# Side-chain edits in a minibinder against a bacterial lipoyl-binding domain

A lysine in a short loop between two strands marked the binding site on the target, a bacterial lipoyl-binding domain-containing protein. All structures and binding changes described here were computed, and none was checked by experiment.

Target sequence: MSLVEVKVPDIGDFKDVDVIEVNIKPGDTIEKEQSLLTLETDKASMEVPSEAAGTVKEVRVKAGDKVSQGTVIATVETSGEAKAAKEPEKAAPAARARCRTGGKRRQRAGNQSAGYRRL

Starting minibinder, 85 residues: SMRRELIDKFLNRVREVMRKYEGKNAYNMIILITTEFVADLIEEGVPGYEDIVDEVIERLKRDFGVPDTVIRRIRKGIKRVIARQ

Modelled complex:
């Protein structure tokens, strides 16, 4: 068993983000990508999905709170597979890789349905 | 036309986000900028904004490959923005 903190994701230049609604409580079972809460700014709105699946152990935020990137939303108890958190190297996603090589040639865009637009 | 210009401005902003952010961070930013765009359309009183919204969502799916899960999150955010108006 391990405890994972679920945190507010990178939201760029948006600031003063309010928690409008919290969809979880201690004891809930949640799945990866399940909506945990809703954040709002003066114009924009976004739901935050869980990065982990498991049982909510503690909820640290409530409606009306203000949060920013990295604020802990909740602690989730996962089912015992140790996930070694890899620190993202600076290249966390350096995949921008584009590939330089213009190379998508075929990589099949694999997973993108529009990946063949460049011939 | 004004509709095309609004859509093109939004899509250029999406392109910048896709270049600056990666993975889930890019999609989070896209949700935020899309909901902001809709709020701006409503505040400015743009006629037919619902059609503009439908078109930009379709372009996000088709041209940027935004997954349906992210599109669902965008639509929920848009509903909240509309409800505030």
């Amino acid at each position: 068993m391990s405890l994972v903190e679920v945190k507010v994701p990178d939201i760029g230049d948006f600031k003063d983000v309010d928690v409008i609604e919290v969809n979880i409580k201690p004891g809930d079972t949640i799945e990866k990508e399940q909506s945990l809460l809703t954040l709002e700014t003066d114009k924009a709105s976004m739901e935050v999905p869980s990065e982990a699946a498991g049982t909510v152990k503690e909820v640290r935020v409530k409606a009306g709170d203000k949060v920013s990137q990295g604020t802990v939303i909740a602690t989730v108890e996962t089912s015992g597979e140790a996930k070694a958190a890899k620190e993202p190297e600076k290249a966390a996603p350096a995949a921008r890789a584009r590939c330089r090589t213009g190379g998508k040639r075929r990589q099949r865009a694999g997973n993108q349905s529009a990946g063949y637009r460049r011939l | 036309s004004m509709r095309r210009e609004l859509i093109d401005k939004f899509l250029n902003r999406v392109r910048e986000v896709m270049r600056k952010y990666e993975g889930k961070n890019a999609y989070n930013m896209i949700i935020l900028i899309t909901t902001e765009f809709v709020a701006d359309l409503i505040e400015e009183g743009v006629p037919g904004y619902e059609d503009i919204v439908d078109e930009v969502i379709e372009r996000l799916k088709r041209d940027f490959g935004v997954p349906d899960t992210v599109i669902r999150r965008i639509r929920k955010g848009i509903k909240r923005v509309i409800a505030r108006q």

In the starting model this lysine, target K43, met E36, A39, D40 and E43 on binder helix 2. Earlier turns of that helix covered a nonpolar patch formed by target I11, F14 and M46. Binder helix 4 presented R73, K76, R80 and R84 to a neighboring surface bearing target E40 and E47. Every edit was made in the binder, and each trial was compared with the best design up to that point, termed the reference.

## The K43 loop and the D10–F14 loop of the target

Trial 1 combined N28K, V81S and R84K, and predicted affinity decreased sharply. Binder N28 had rested against target M46, while V81 had only grazed the target. R84 had formed a salt bridge with target E40 and hydrogen bonds to the backbone of T41, D42 and K43. Lysine probably could not reproduce this guanidinium network, but the variant could not be placed reliably on the target, and no single edit could be blamed.

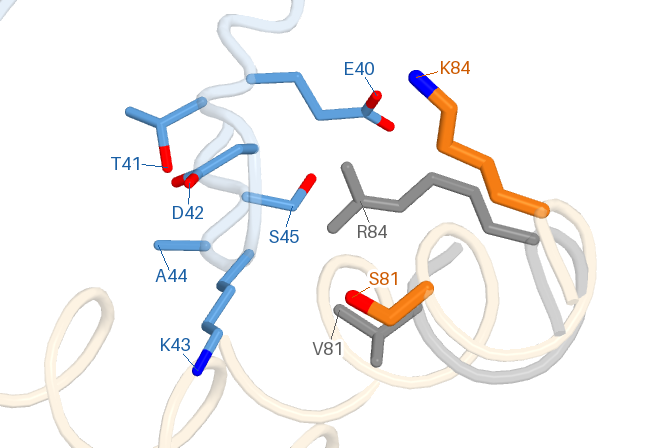
R84K and V81S near target E40, T41, D42, K43, A44 and S45, with the variant superposed on the earlier pose (old side chains gray, new orange, target residues blue). These views use one predicted model apiece and draw its polar contacts as dashes; the text goes by what most predictions agree on, which may be fewer bonds.

In trial 2, M29I gave a better predicted binder and became the reference. The methionine on helix 2 had contacted target I11, G12 and F14, whereas isoleucine touched I11 and G12 only. The benefit therefore did not come from wider contact. A shorter, branched side chain may have fitted this loop while giving up less flexibility on binding.

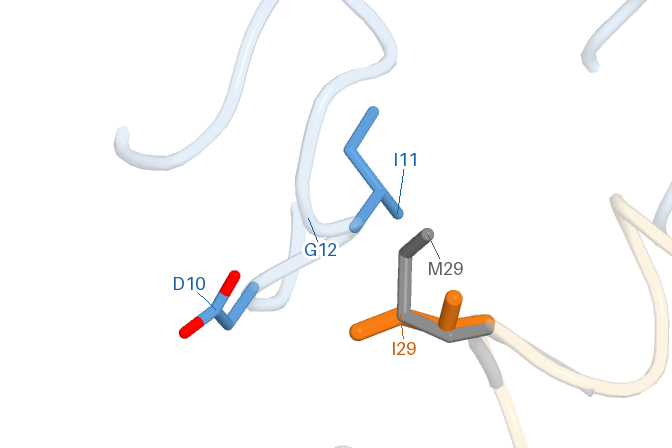
M29I beside target D10, I11 and G12, with the old binder superposed on the new pose.

D8R and T69S, in trial 3, left predicted affinity essentially unchanged and were not kept. These positions, on helices 1 and 4, made no persistent target contact before or after the edits. Binder T35 gained packing against target S45, without evident benefit.

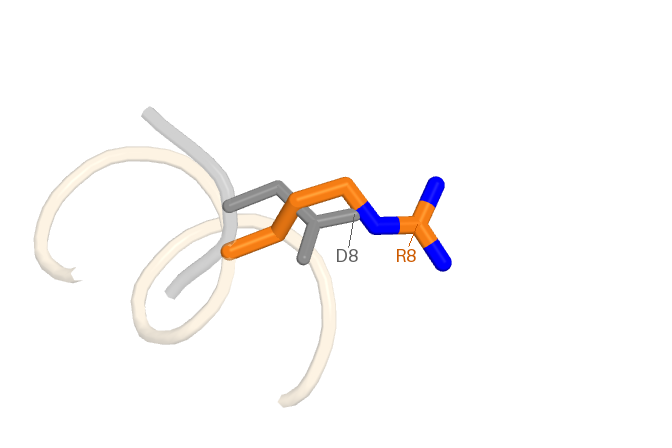
D8R, with no target residue near enough to be drawn.

Trial 4 introduced Y21R, which was predicted to be tolerated but offered no advantage. The tyrosine, in a binder loop, had lain against target D10 and G12, and arginine instead formed a salt bridge with D10. Packing on that aspartate also passed from binder N25 to I29. The new charge pair apparently just offset the lost aromatic contact, and the reference was retained.

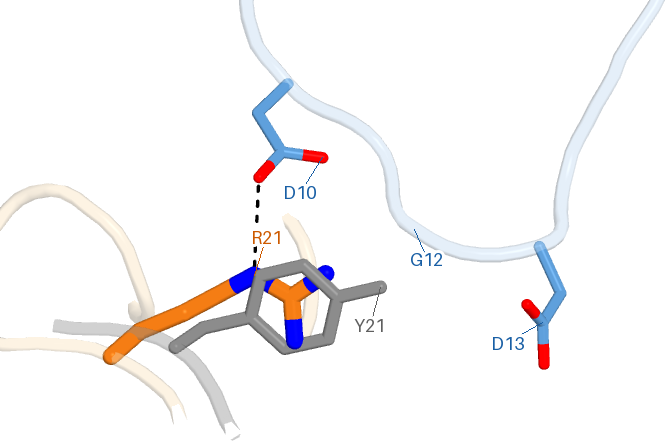
Y21R with target D10, G12 and D13.

The pairing of E36W and D40Q in trial 5 was predicted to destabilize the complex severely. On helix 2, E36 had touched target F14, K43 and A44, and D40 had formed a salt bridge with K43. The variant had no dependable binding geometry and was discarded. Removing acidic groups beside the lysine was a plausible cause, as was crowding by the large indole ring.

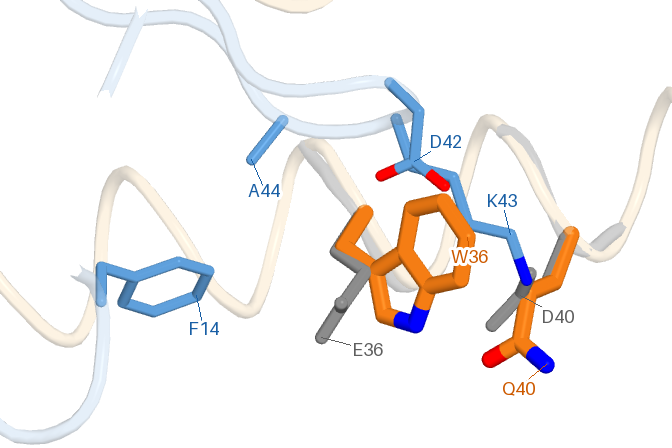
E36W and D40Q near target F14, D42, K43 and A44, with the variant superposed on the earlier pose.

Trial 6 joined Y21R to G48Y and I74M, and predicted affinity increased. All three edits entered the reference. R21 again exchanged the tyrosine's packing for a salt bridge to target D10, and binder I29 again replaced N25 against that residue. Neither loop position 48 nor helix 4 position 74 contacted the target consistently. Because Y21R alone had been neutral, the gain presumably required one or both of the other edits, perhaps through the binder's own packing.

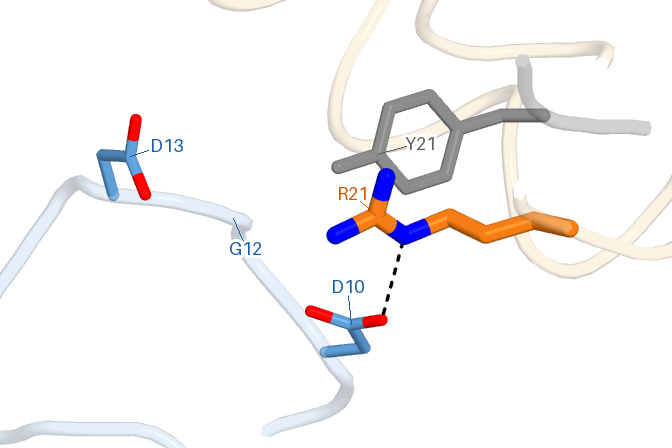
Y21R as modelled in trial 6, beside target D10, G12 and D13.

## Helices 2 and 4 and the surrounding binder framework

In trial 7, R15Y, K61R and K79E together were neutral in the calculation and were not adopted. They lay on helices 1, 3 and 4, and none of the old or new side chains engaged the target steadily. Even the charge reversal at position 79, next to binder R80, was accommodated.

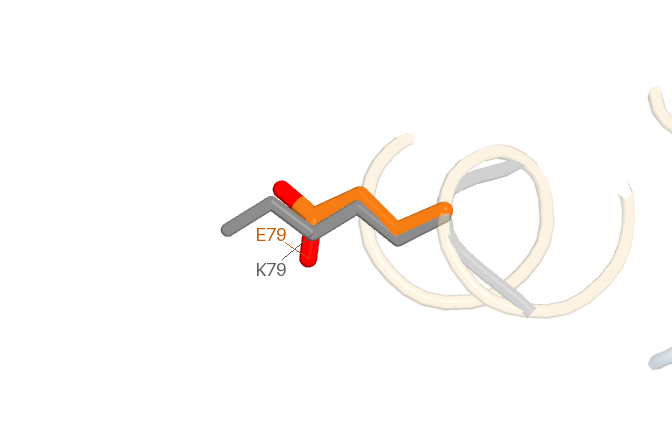
K79E, with the old binder superposed on the new pose and no target residue within drawing range.

Trial 8 placed I31M, L32M and E36V on helix 2 and produced a much poorer predicted binder, which was dropped. M31 preserved the contact with target M46. M32 still reached target F14, A44 and M46, but lacked the leucine's contacts with I11 and S45. V36 touched target F14, K43 and A44, yet offered the lysine no negative charge. Binder I33 also lost target F14, and R84 lost its hydrogen bond to the K43 backbone. Both a looser nonpolar fit and the missing charge may have contributed.

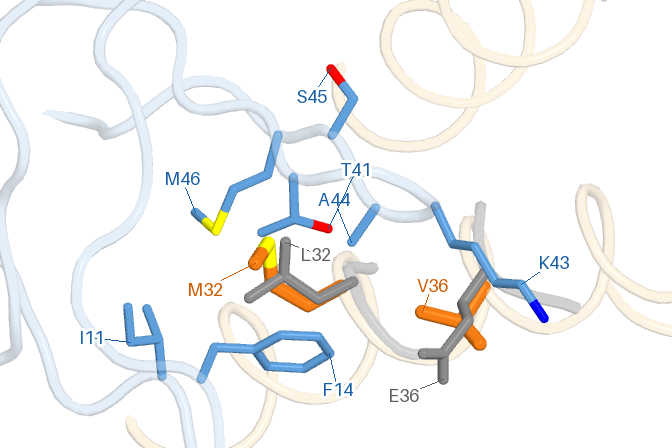
L32M and E36V with target I11, F14, T41, K43, A44, S45 and M46.

K9R, the sole edit of trial 9, made no appreciable difference to predicted affinity. It exchanged one basic residue for another on helix 1, where neither had a lasting target contact. The reference was unchanged.

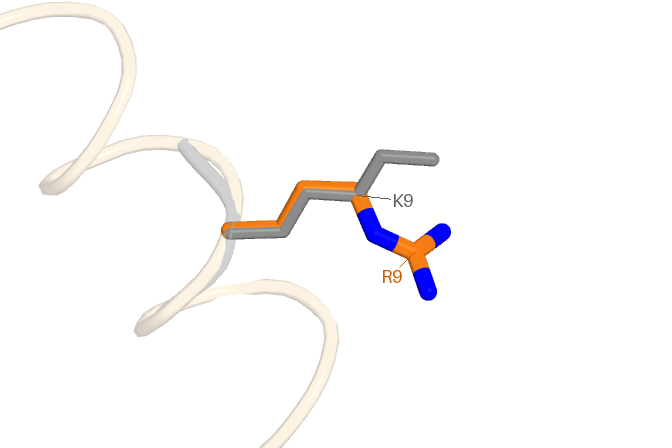
K9R, with the old binder superposed on the new pose and no target residue close enough to show.

Trial 10 comprised I29N, R73Q and R80M and was strongly disfavored by the calculation. N29 still touched target I11, but replaced the isoleucine's packing on D10 and G12 with backbone hydrogen bonds. Q73 preserved both the hydrogen bond to the target E47 backbone and the contact with P49. M80 lay against target T38, S45 and M46, without the arginine's salt bridge to E47. Loss of that bridge and the cost of desolvating asparagine were both possible explanations, and none of the edits was kept.

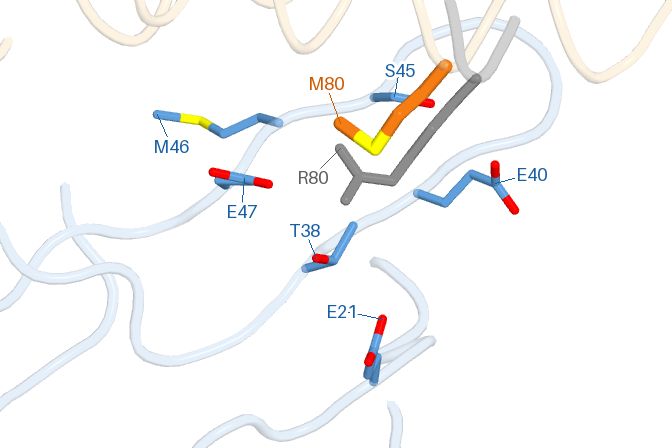
R80M with target E21, T38, E40, S45, M46 and E47.

In trial 11, I78Y was predicted to be highly damaging and was rejected. Neither residue at this helix 4 position held a steady target contact. A backbone hydrogen bond from binder R84 shifted from target K43 to D42, which hardly explained so large an effect. The bulkier tyrosine may have disturbed the seating of helix 4 within the binder.

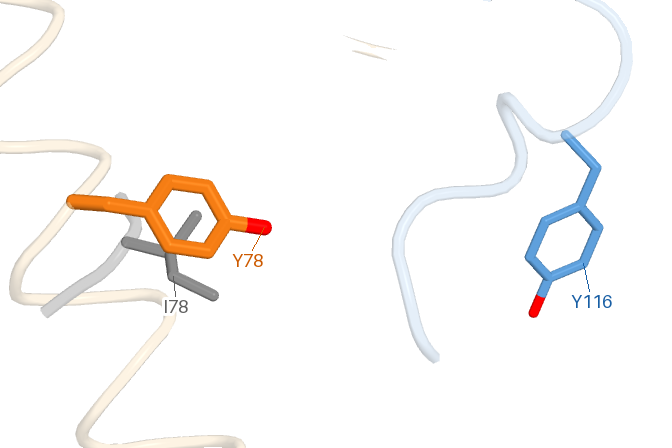
I78Y with target Y116.

E50S and D51Y were predicted to be tolerated in trial 12, with no gain over the reference, which stayed in place. Both positions lay on helix 3 and had no sustained contact with the target. Unlike the acidic pair replaced in trial 5, these carboxylates appeared dispensable.

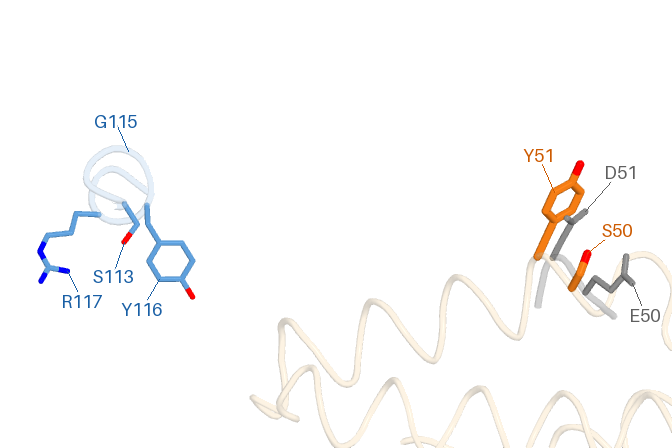
E50S and D51Y with target S113, G115, Y116 and R117.

## The K43 backbone and the E47 strand of the target

Trial 13 combined K9R with A39S and was predicted to stabilize the complex, so both edits were carried forward. A39, on helix 2, had simply rested against target K43. Serine maintained that contact and added a hydrogen bond to the lysine's backbone. Binder R84 meanwhile lost its own bond to that backbone, and K76 lost its salt bridge to target E47. Since K9R alone had been neutral on the same reference, the small hydroxyl side chain at position 39 was the likely source of the gain.

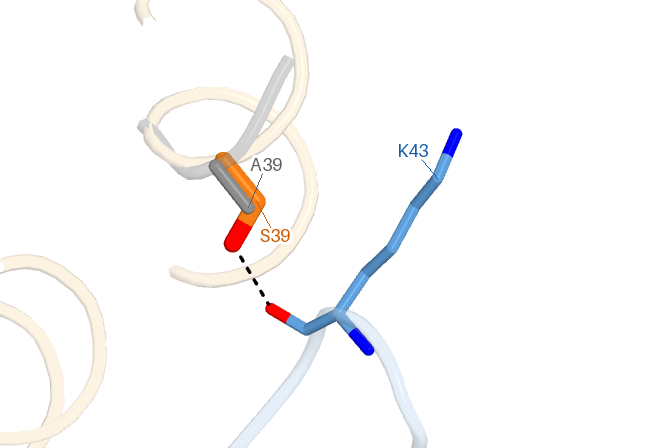
A39S beside target K43.

With V70A and K76R in trial 14, predicted affinity stayed about level. Position 70 on helix 4 had no regular target contact. K76 had been only marginally in touch with target E47, whereas arginine lay against it and restored the salt bridge. Binder K24 also paired with target E51, while R84 lost its packing on target E40. Additional salt bridges thus brought no net predicted benefit, and the edits were not retained.

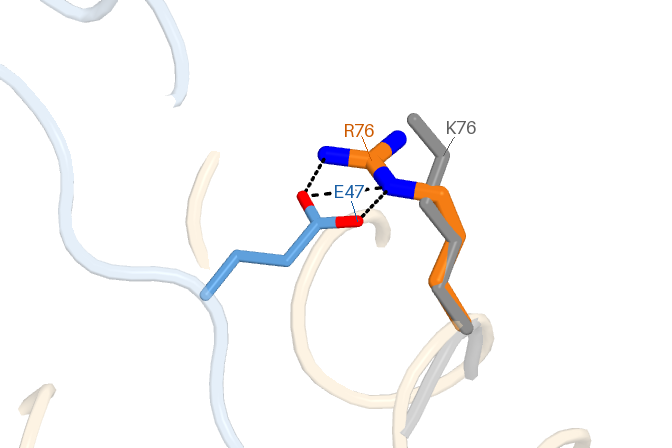
K76R beside target E47.

Trial 15 introduced I31E and R80Q, and predicted affinity decreased greatly. E31 remained against target M46 and gained a hydrogen bond to the E47 backbone, while binder R73 lost its own. Q80 bonded to target S45 but gave up the packing on T38 and E47 and the salt bridge to E47, which paired with binder K76 instead. Adding a negative charge and removing a positive one probably suited this partly nonpolar, partly acidic surface poorly. The variant was set aside.

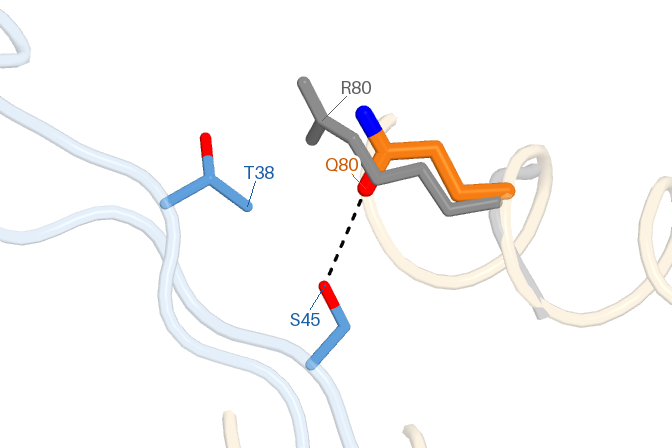
R80Q with target T38 and S45, the old binder superposed on the new pose.

E36Y, R80V and V81Q, in trial 16, yielded a far poorer predicted binder and were not adopted. Y36 kept the glutamate's contacts with target F14 and K43, reached T41 and A44, and formed hydrogen bonds to T41 and D42. Q81 settled against target K43 and A44, where valine had made only slight target contact. V80, however, touched only target S45, leaving E47 to binder K76, and I33 lost target F14. The added contacts apparently could not make up for losing the charged residues at positions 36 and 80, although the edits were not separated.

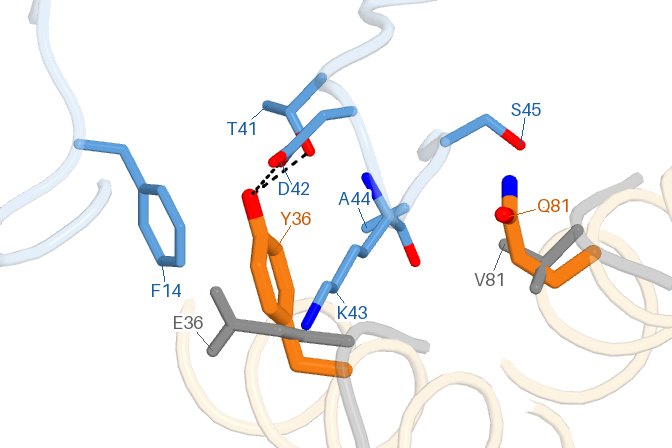
E36Y and V81Q with target F14, T41, D42, K43, A44 and S45.

## The interface as a whole

The best design came from trial 13. It carried K9R, Y21R, M29I, A39S, G48Y and I74M, had a confidently modelled interface, and was a far better predicted binder than the starting design.

Final sequence: SMRRELIDRFLNRVREVMRKREGKNAYNIIILITTEFVSDLIEEGVPYYEDIVDEVIERLKRDFGVPDTVIRRMRKGIKRVIARQ

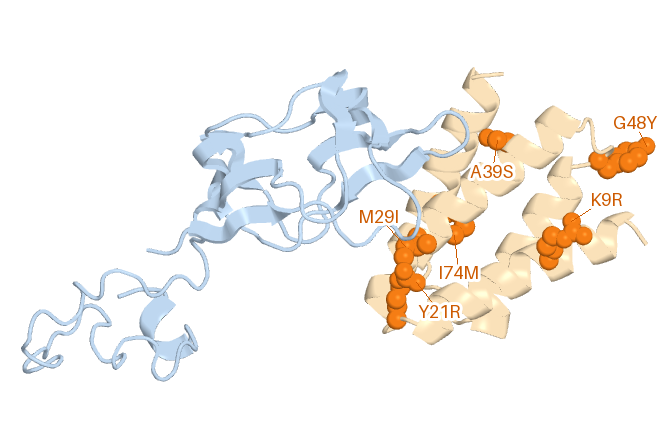
The final complex, with the target pale blue, the binder pale orange and side chains differing from the start shown as orange spheres.

The predictions favored a helix 2 with two kinds of chemistry. Aliphatic I29, I31, L32 and I33 covered the target patch of I11, F14 and M46, with binder N28 alongside. Acidic E36, D40 and E43 surrounded target K43, and the small hydroxyl residues T35 and S39 bonded to the target backbone at S45 and K43. On helix 4, the favored designs kept R80 and R84 opposite target E47 and E40, with R73 on the E47 backbone. Further salt bridges from binder positions 21 and 76 appeared optional.

The calculations disfavored every variant that replaced binder E36 or R80, and those that altered N28, I31, L32, D40, R73, V81 or R84, although all of these changes came in combination. Extra hydrogen bonds did not rescue variants that had lost complementary charge. Many positions outside the interface tolerated edits, but tyrosine at position 78 did not, so the predictions also favored keeping isoleucine there.